The target is the Toprim domain of recombination protein RecR from Ruegeria sp.: GELCVVEDVADLWAMERAGVFKGRYHVLGGTLSALDAIGPEDLRIPRLVDRVSTEGVSEVILALNATIDGQTTAHYIADQLSGRVKLTSLAQGVP

The starting design is a 92-residue minibinder: RLRRQPYDPAAYRRRLRRELRRGARAFRRRIRRGELSLEELDPSSPDFRAYHSVISALLSPRTRRRHFRLVREGRLEEYRAELAAAAARLLA

Backbone model:
Amino acid sequence: GELCVVEDVADLWAMERAGVFKGRYHVLGGTLSALDAIGPEDLRIPRLVDRVSTEGVSEVILALNATIDGQTTAHYIADQLSGRVKLTSLAQGVP
Amino acid sequence: RLRRQPYDPAAYRRRLRRELRRGARAFRRRIRRGELSLEELDPSSPDFRAYHSVISALLSPRTRRRHFRLVREGRLEEYRAELAAAAARLLA
């Protein structure tokens, strides 16, 4: 199945209101920040990696905001999942 | 239908380098004008926070873990000094 990674519940609700996605979500609750002492464990990224290994996930969609912190977090997750699952991001022109 | 494209890590890295250079020029300009000082690498302003975020994103995972530990332990002056040194190296 498809697993969509979003920064917070507001992003999840926006996707649900749009009705464009029927798969499952992983809500991070923020973005990585050494400055704010927010690490991968705080965003349940190890749990996300485990879900990919155990829940029949065929594609992870990195639907993080276009901010530097959002994209840095997406890159970290992509690095953790590289070679394990199909990775996509939202298409250009529709955030 | 949710529109998506393959994840492109090279595009991510190109964007970061562009943002670092743009931030560095703006940051240097503000220092020259006396609007900021290097001792004030405090992320209380959004511009400094964005600059810190770009610098941090370009650092190695090992360095980022060390910085995370410094902040978690309350060693903020050491963190600021290390970040400033890293920024100087990245811009050299």

The site has three parts. The binder's N-terminal segment pairs with the target's strand around S89, its first two helices meet a helical patch running from I68 to H75, and its later helices gather around the target's L35. All structures and binding effects described here are computed, not measured in a laboratory.

Trial 1 combines I31F, R49L, F68R and V71L. In the starting binder, R49 forms a salt bridge with target D36, R49 and V71 touch L35, F68 covers A37 through G39, and I31 has no lasting contact. Note that these substitutions are expected to weaken the complex greatly. No reliable pose emerges, so the lost salt bridge is only one possible cause.

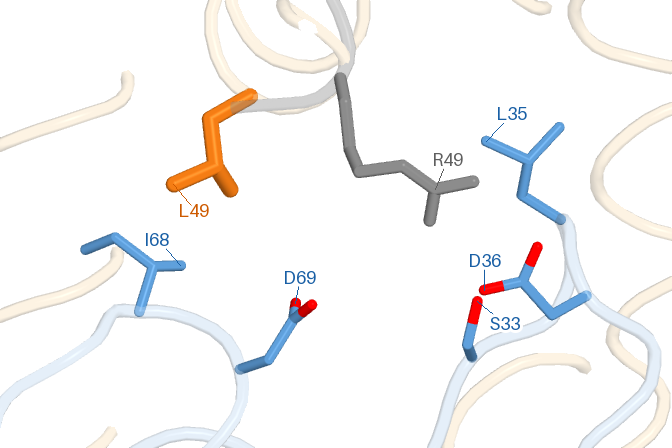
R49L laid onto the starting pose near target L35 and D36, with the old side chain gray, the new one orange and target residues blue. Dashes in these pictures mark polar contacts in a single prediction; the discussion ignores those that don't recur across predictions.

Trial 2 makes R1L, L2S, R3A and R64E. Binder L2 nestles among target M15, V20, F21, I61 and L90, R3 meets A91 and V94, and R1 and R64 graze the surface. Once these changes are introduced, the predicted interaction weakens sharply. The binder cannot be placed confidently, perhaps partly because serine poorly replaces leucine in a hydrophobic pocket.

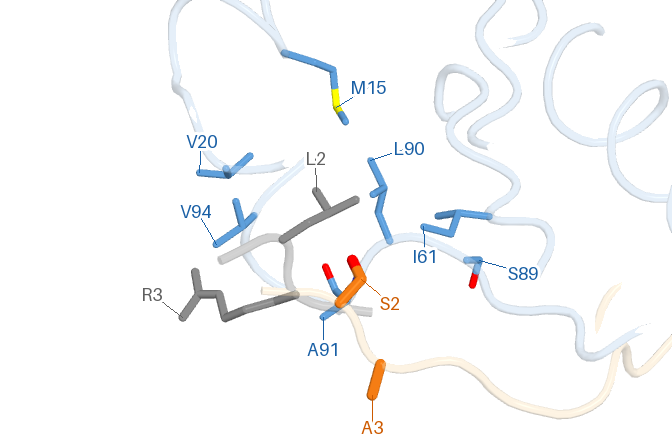
L2S and R3A laid onto the starting pose near target M15, V20 and A91.

Trial 3 tests Y7F. Binder Y7 lies against target L62, A78, L87 and T88 and hydrogen-bonds to H75. Owing to Y7F, the modelled complex weakens. Phenylalanine keeps the packing and adds A74 but lacks the hydroxyl, so the missing bond to H75 is a plausible cost.

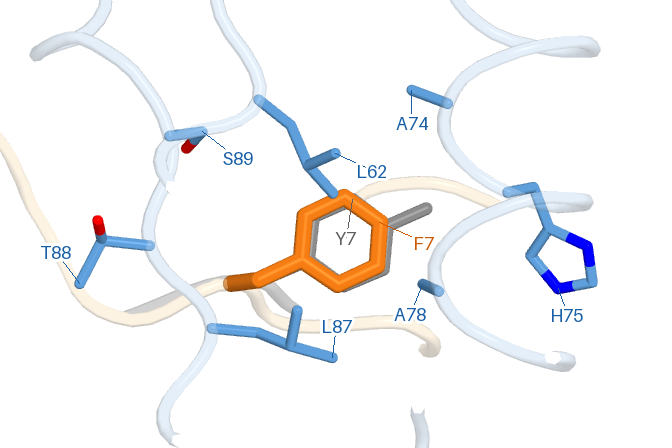
Y7F beside target L62, H75 and L87.

Trial 4 makes H52D, where the histidine only brushes target L35. Against the target, this variant is predicted to perform worse than the working design, still the starting sequence. D52 rests on L35, while binder Y79 loses that contact. A carboxylate may be unwelcome beside a hydrophobic residue and the acidic D36.

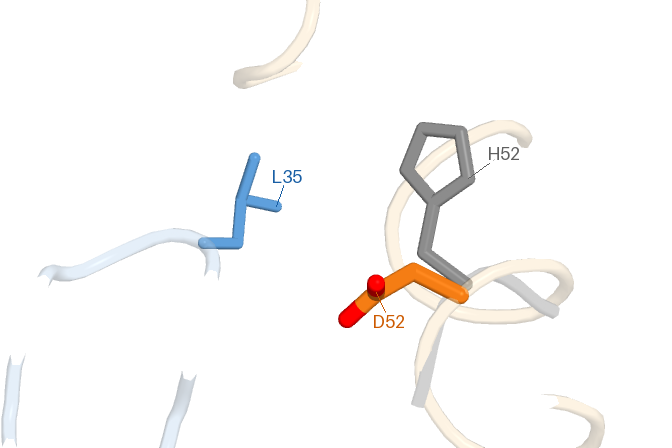
H52D beside target L35.

Trial 5 makes F68G, removing the ring that covers target A37, I38 and G39. The variant shows improved predicted binding and becomes the working design. Glycine hardly reaches the target, but binder F48 now meets L35, H52 hydrogen-bonds to the L35 backbone, and P61 meets Y76. The bulky ring may have kept the helices from settling.

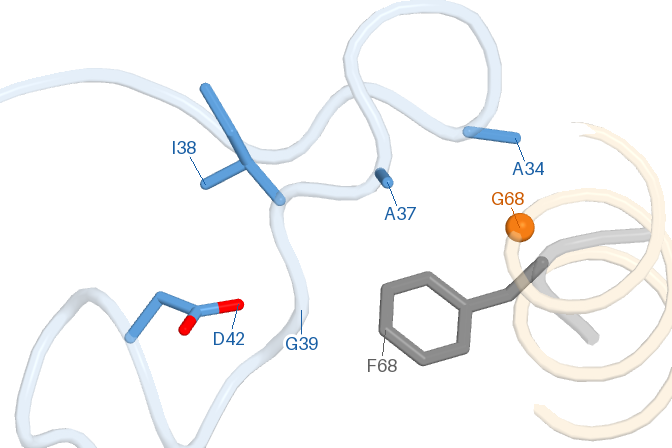
F68G beside target A37, I38 and G39.

Trial 6 combines Y7L, P43V, V71D and R72M. Binder Y7 occupies the patch around target L87, P43 and V71 touch L35, and R72 touches A37. Note that this set is expected to weaken the complex severely. There is no dependable pose to inspect, though losing an aromatic ring and placing a charge beside L35 could both contribute.

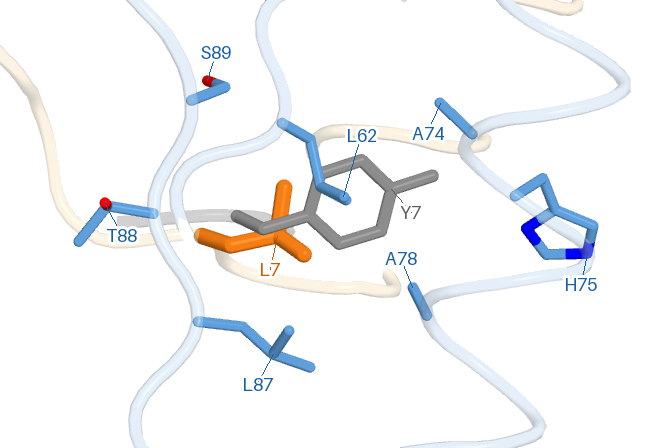
Y7L beside target L62, A78 and L87.

Trial 7 repeats Y7F, now alongside G68, with the tyrosine still bonded to target H75. Once Y7F is introduced, the computed interaction weakens. F7 touches H75 without a hydrogen bond, and binder R4 loses target I61. The hydroxyl again seems useful in these surroundings.

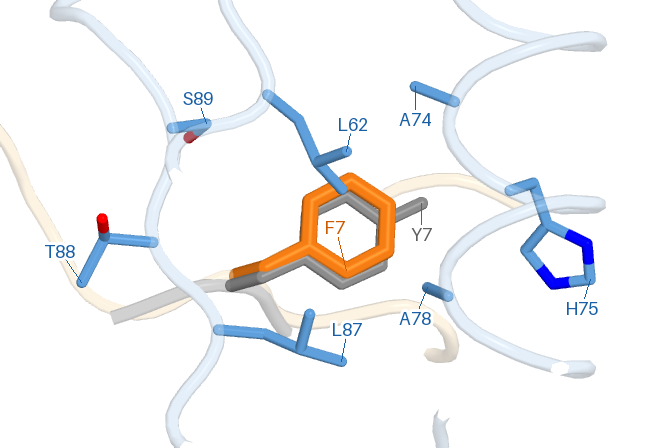
Y7F beside target A74, H75 and A78.

Trial 8 makes Q5H in the binder's strand, where glutamine pairs backbone to backbone with target S89 and touches A91. Owing to Q5H, the predicted complex weakens greatly. Histidine keeps those contacts and adds a bond to the L90 backbone, while binder H52 loses its bond to L35. The contacts do not readily explain so large a drop.

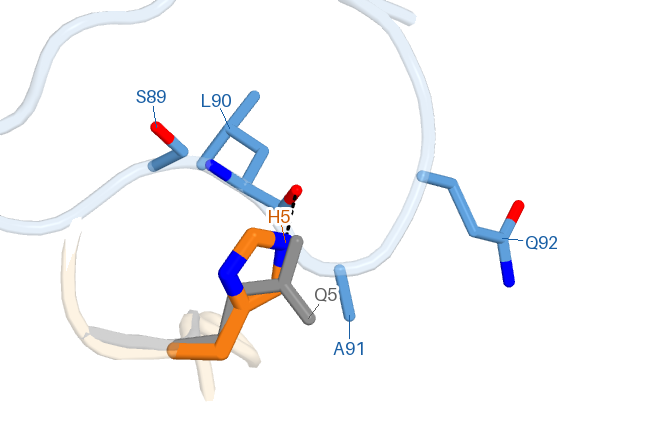
Q5H beside target S89, L90 and A91.

Trial 9 makes L2E, replacing the leucine held among target M15, V20, F21, I61 and L90. This variant is predicted to perform far worse than the working design. Glutamate retains only V20 and L90, and the backbone hydrogen bond to V20 disappears. Burying a charge in this hydrophobic pocket is probably too costly.

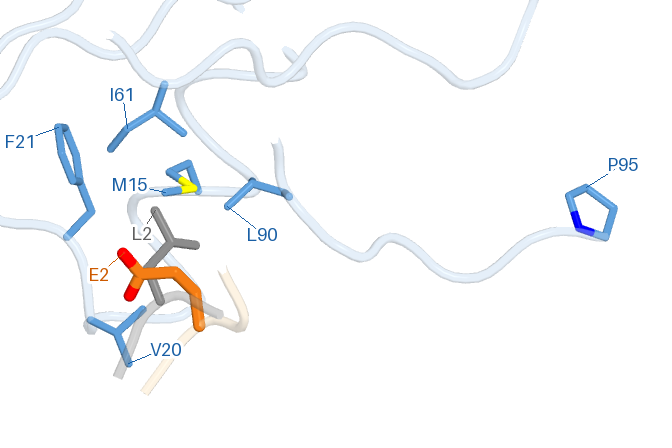
L2E beside target M15, V20, F21 and L90.

Trial 10 makes L16R, at a leucine that now just grazes target I68. The variant shows much reduced predicted binding. Arginine finds no stable partner, and binder Y7 loses its bond to H75, S53 its contact with I68, and V71 its contact with L35. A long, charged side chain here may disturb how the whole binder sits.

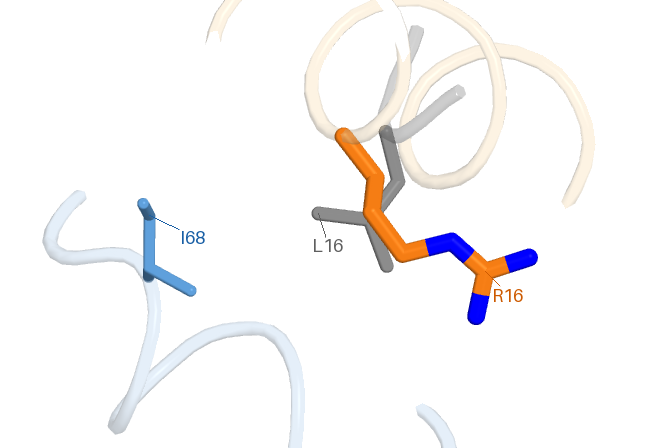
L16R beside target I68.

Trial 11 makes S53N. The serine sits against target I68 and hydrogen-bonds to D69. Note that this substitution is expected to weaken the complex greatly. No trustworthy pose results, but a reasonable guess is that asparagine, though also polar, cannot reproduce the close fit of serine's hydroxyl.

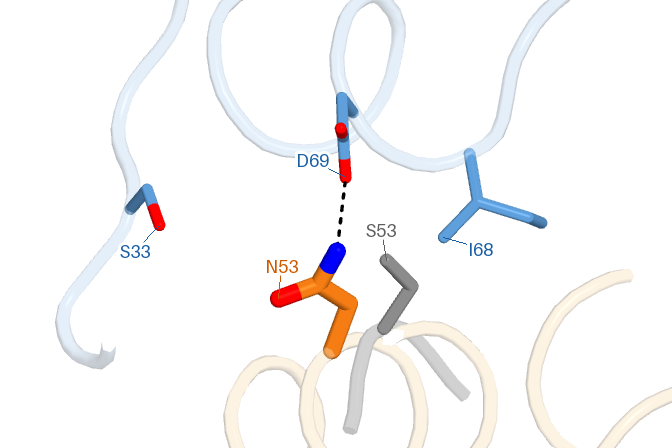
S53N beside target I68 and D69.

Trial 12 makes G68T, where glycine scarcely reaches target A34 and A37. Once threonine is introduced, the predicted interaction strengthens, and the working design takes T68. It rests on A37, as does binder V71, and R72 gains a salt bridge with target D42. Threonine seems to supply contact without phenylalanine's bulk.

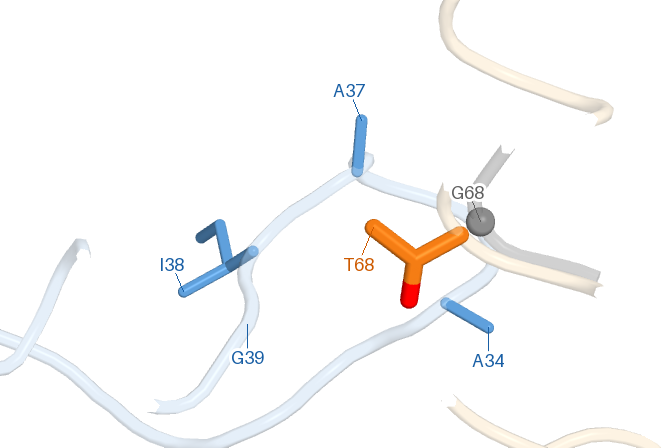
G68T beside target A34 and A37.

Trial 13 combines R4L, R15T, R49Y and H67D. Binder R4 forms salt bridges with target E2 and E59, R49 forms one with D36, R15 bonds to the A66 backbone, and H67 grazes A34. Owing to these substitutions, the modelled complex weakens drastically. Its pose is uncertain, but removing arginines that face acidic residues is a likely contributor.

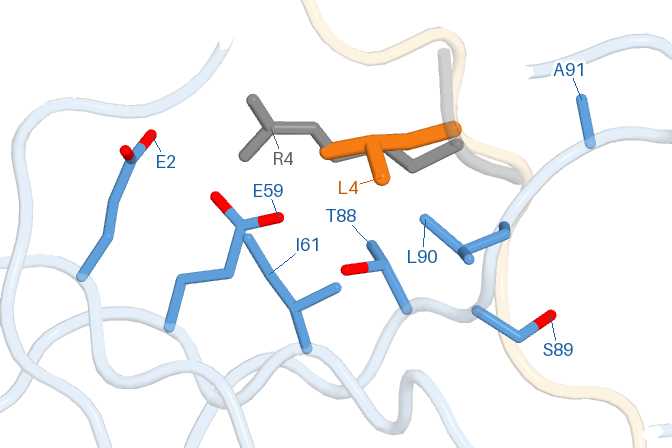
R4L beside target E2, E59 and I61.

Trial 14 makes Y12Q, L16I, S53M and R65L. Binder Y12 lies across target Q71, T72 and H75, L16 and S53 touch I68, S53 bonds to D69, and R65 has no regular partner. The variant is predicted to perform worse than the working design. Q12 and I16 make only glancing contact, and M53 touches D69 without bonding. These losses apparently outweigh gains such as L65 reaching target P40.

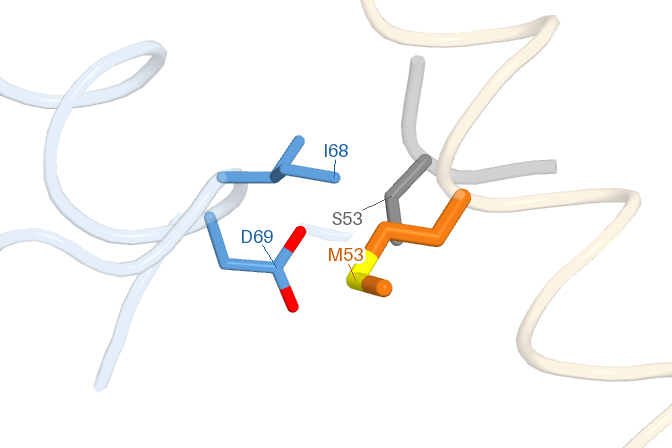
S53M beside target I68 and D69.

Trial 15 combines Y12N, L16A, L41V and Y79I. Binder Y12 and L16 cover the target's I68 to H75 patch, while Y79 touches L35 and L41 grazes it. The variant shows greatly reduced predicted binding. N12 skims Q71 and H75, and the other three make no lasting contact, suggesting that these smaller side chains fall short.

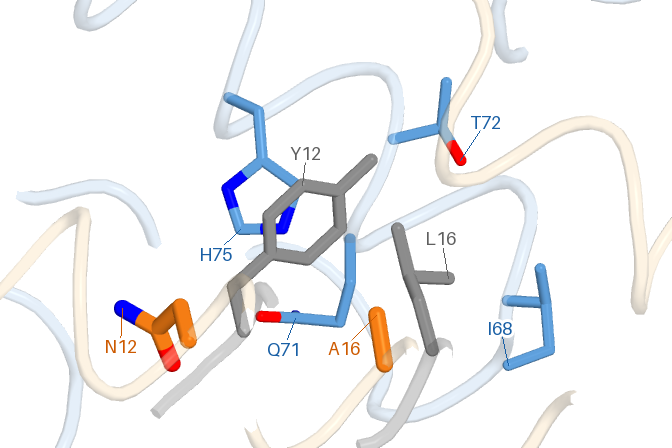
Y12N and L16A beside target I68, Q71 and H75.

Trial 16 makes A26E, L41E, R49Q and T68L. Binder A26 has no steady partner, L41 grazes target L35, R49 pairs with D36, and T68 touches A37. Note that this set is expected to weaken the complex. L68 meets A34 and A37, but neither glutamate engages, and Q49 loses the salt bridge. Making the binder more negative may suit this acidic site poorly.

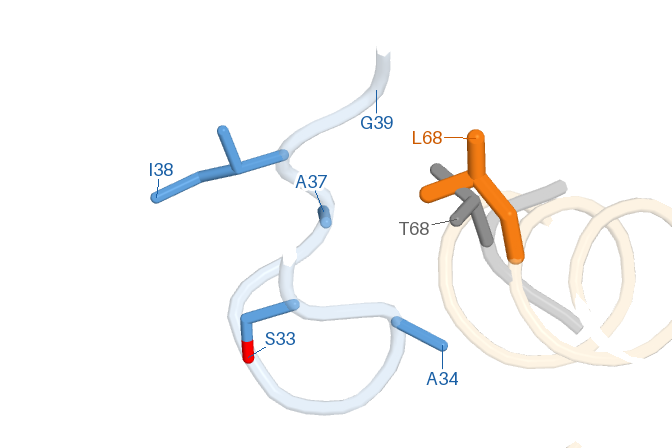
T68L beside target A34 and A37.

Trial 17 combines Y7F, P9I, Y12F and Y79F. Binder Y7 bonds to target H75, P9 grazes it, Y12 covers Q71, T72 and H75, and Y79 touches L35. Once these substitutions are introduced, the predicted interaction strengthens, and all four are kept. The rings retain most of their packing, and I9 reaches A78, S82 and L87. That added hydrophobic contact may offset the lost H75 bond, since Y7F alone was unfavorable, but no single substitution can be credited.

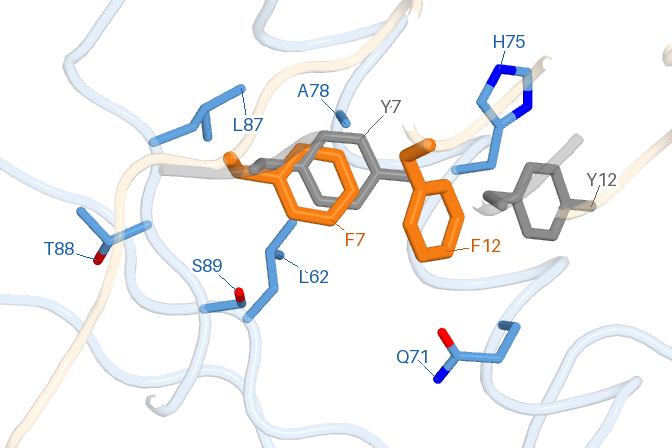
Y7F and Y12F beside target Q71, H75 and L87.

The best design carries Y7F, P9I, Y12F, F68T and Y79F, has a confidently modelled interface, and is predicted to bind far better than the start: RLRRQPFDIAAFRRRLRRELRRGARAFRRRIRRGELSLEELDPSSPDFRAYHSVISALLSPRTRRRHTRLVREGRLEEFRAELAAAAARLLA

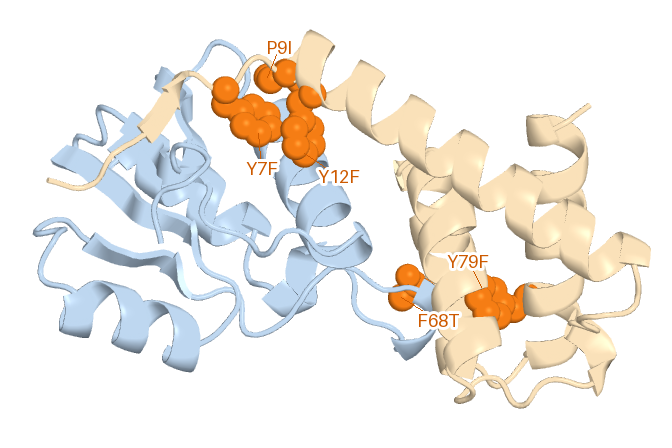
The final complex, with the target pale blue, the binder pale orange and side chains that differ from the start as orange spheres.

Along the target's strand, the predictions favor a binder with hydrophobic L2 in the pocket by V20, positive R4 facing E2 and E59, and glutamine rather than histidine at position 5. They favor an aromatic ring at 7, with phenylalanine succeeding only in the company of I9, F12 and F79. Against the target's I68 to H75 patch, they favor a ring at binder position 12, leucine at 16, and a small hydrogen-bonding serine at 53.

Around target L35, the predictions favor a largely hydrophobic collar of binder F48, H52, V71 and F79, with compact T68 nearby and R49 and R72 pairing with target D36 and D42. They argue against glutamate at 2, arginine at 16, aspartate at 52, asparagine at 53 and a bulky ring at 68. More tentatively, since those changes came in groups, they discourage shrinking the contacting aromatic residues or removing the salt-bridging arginines.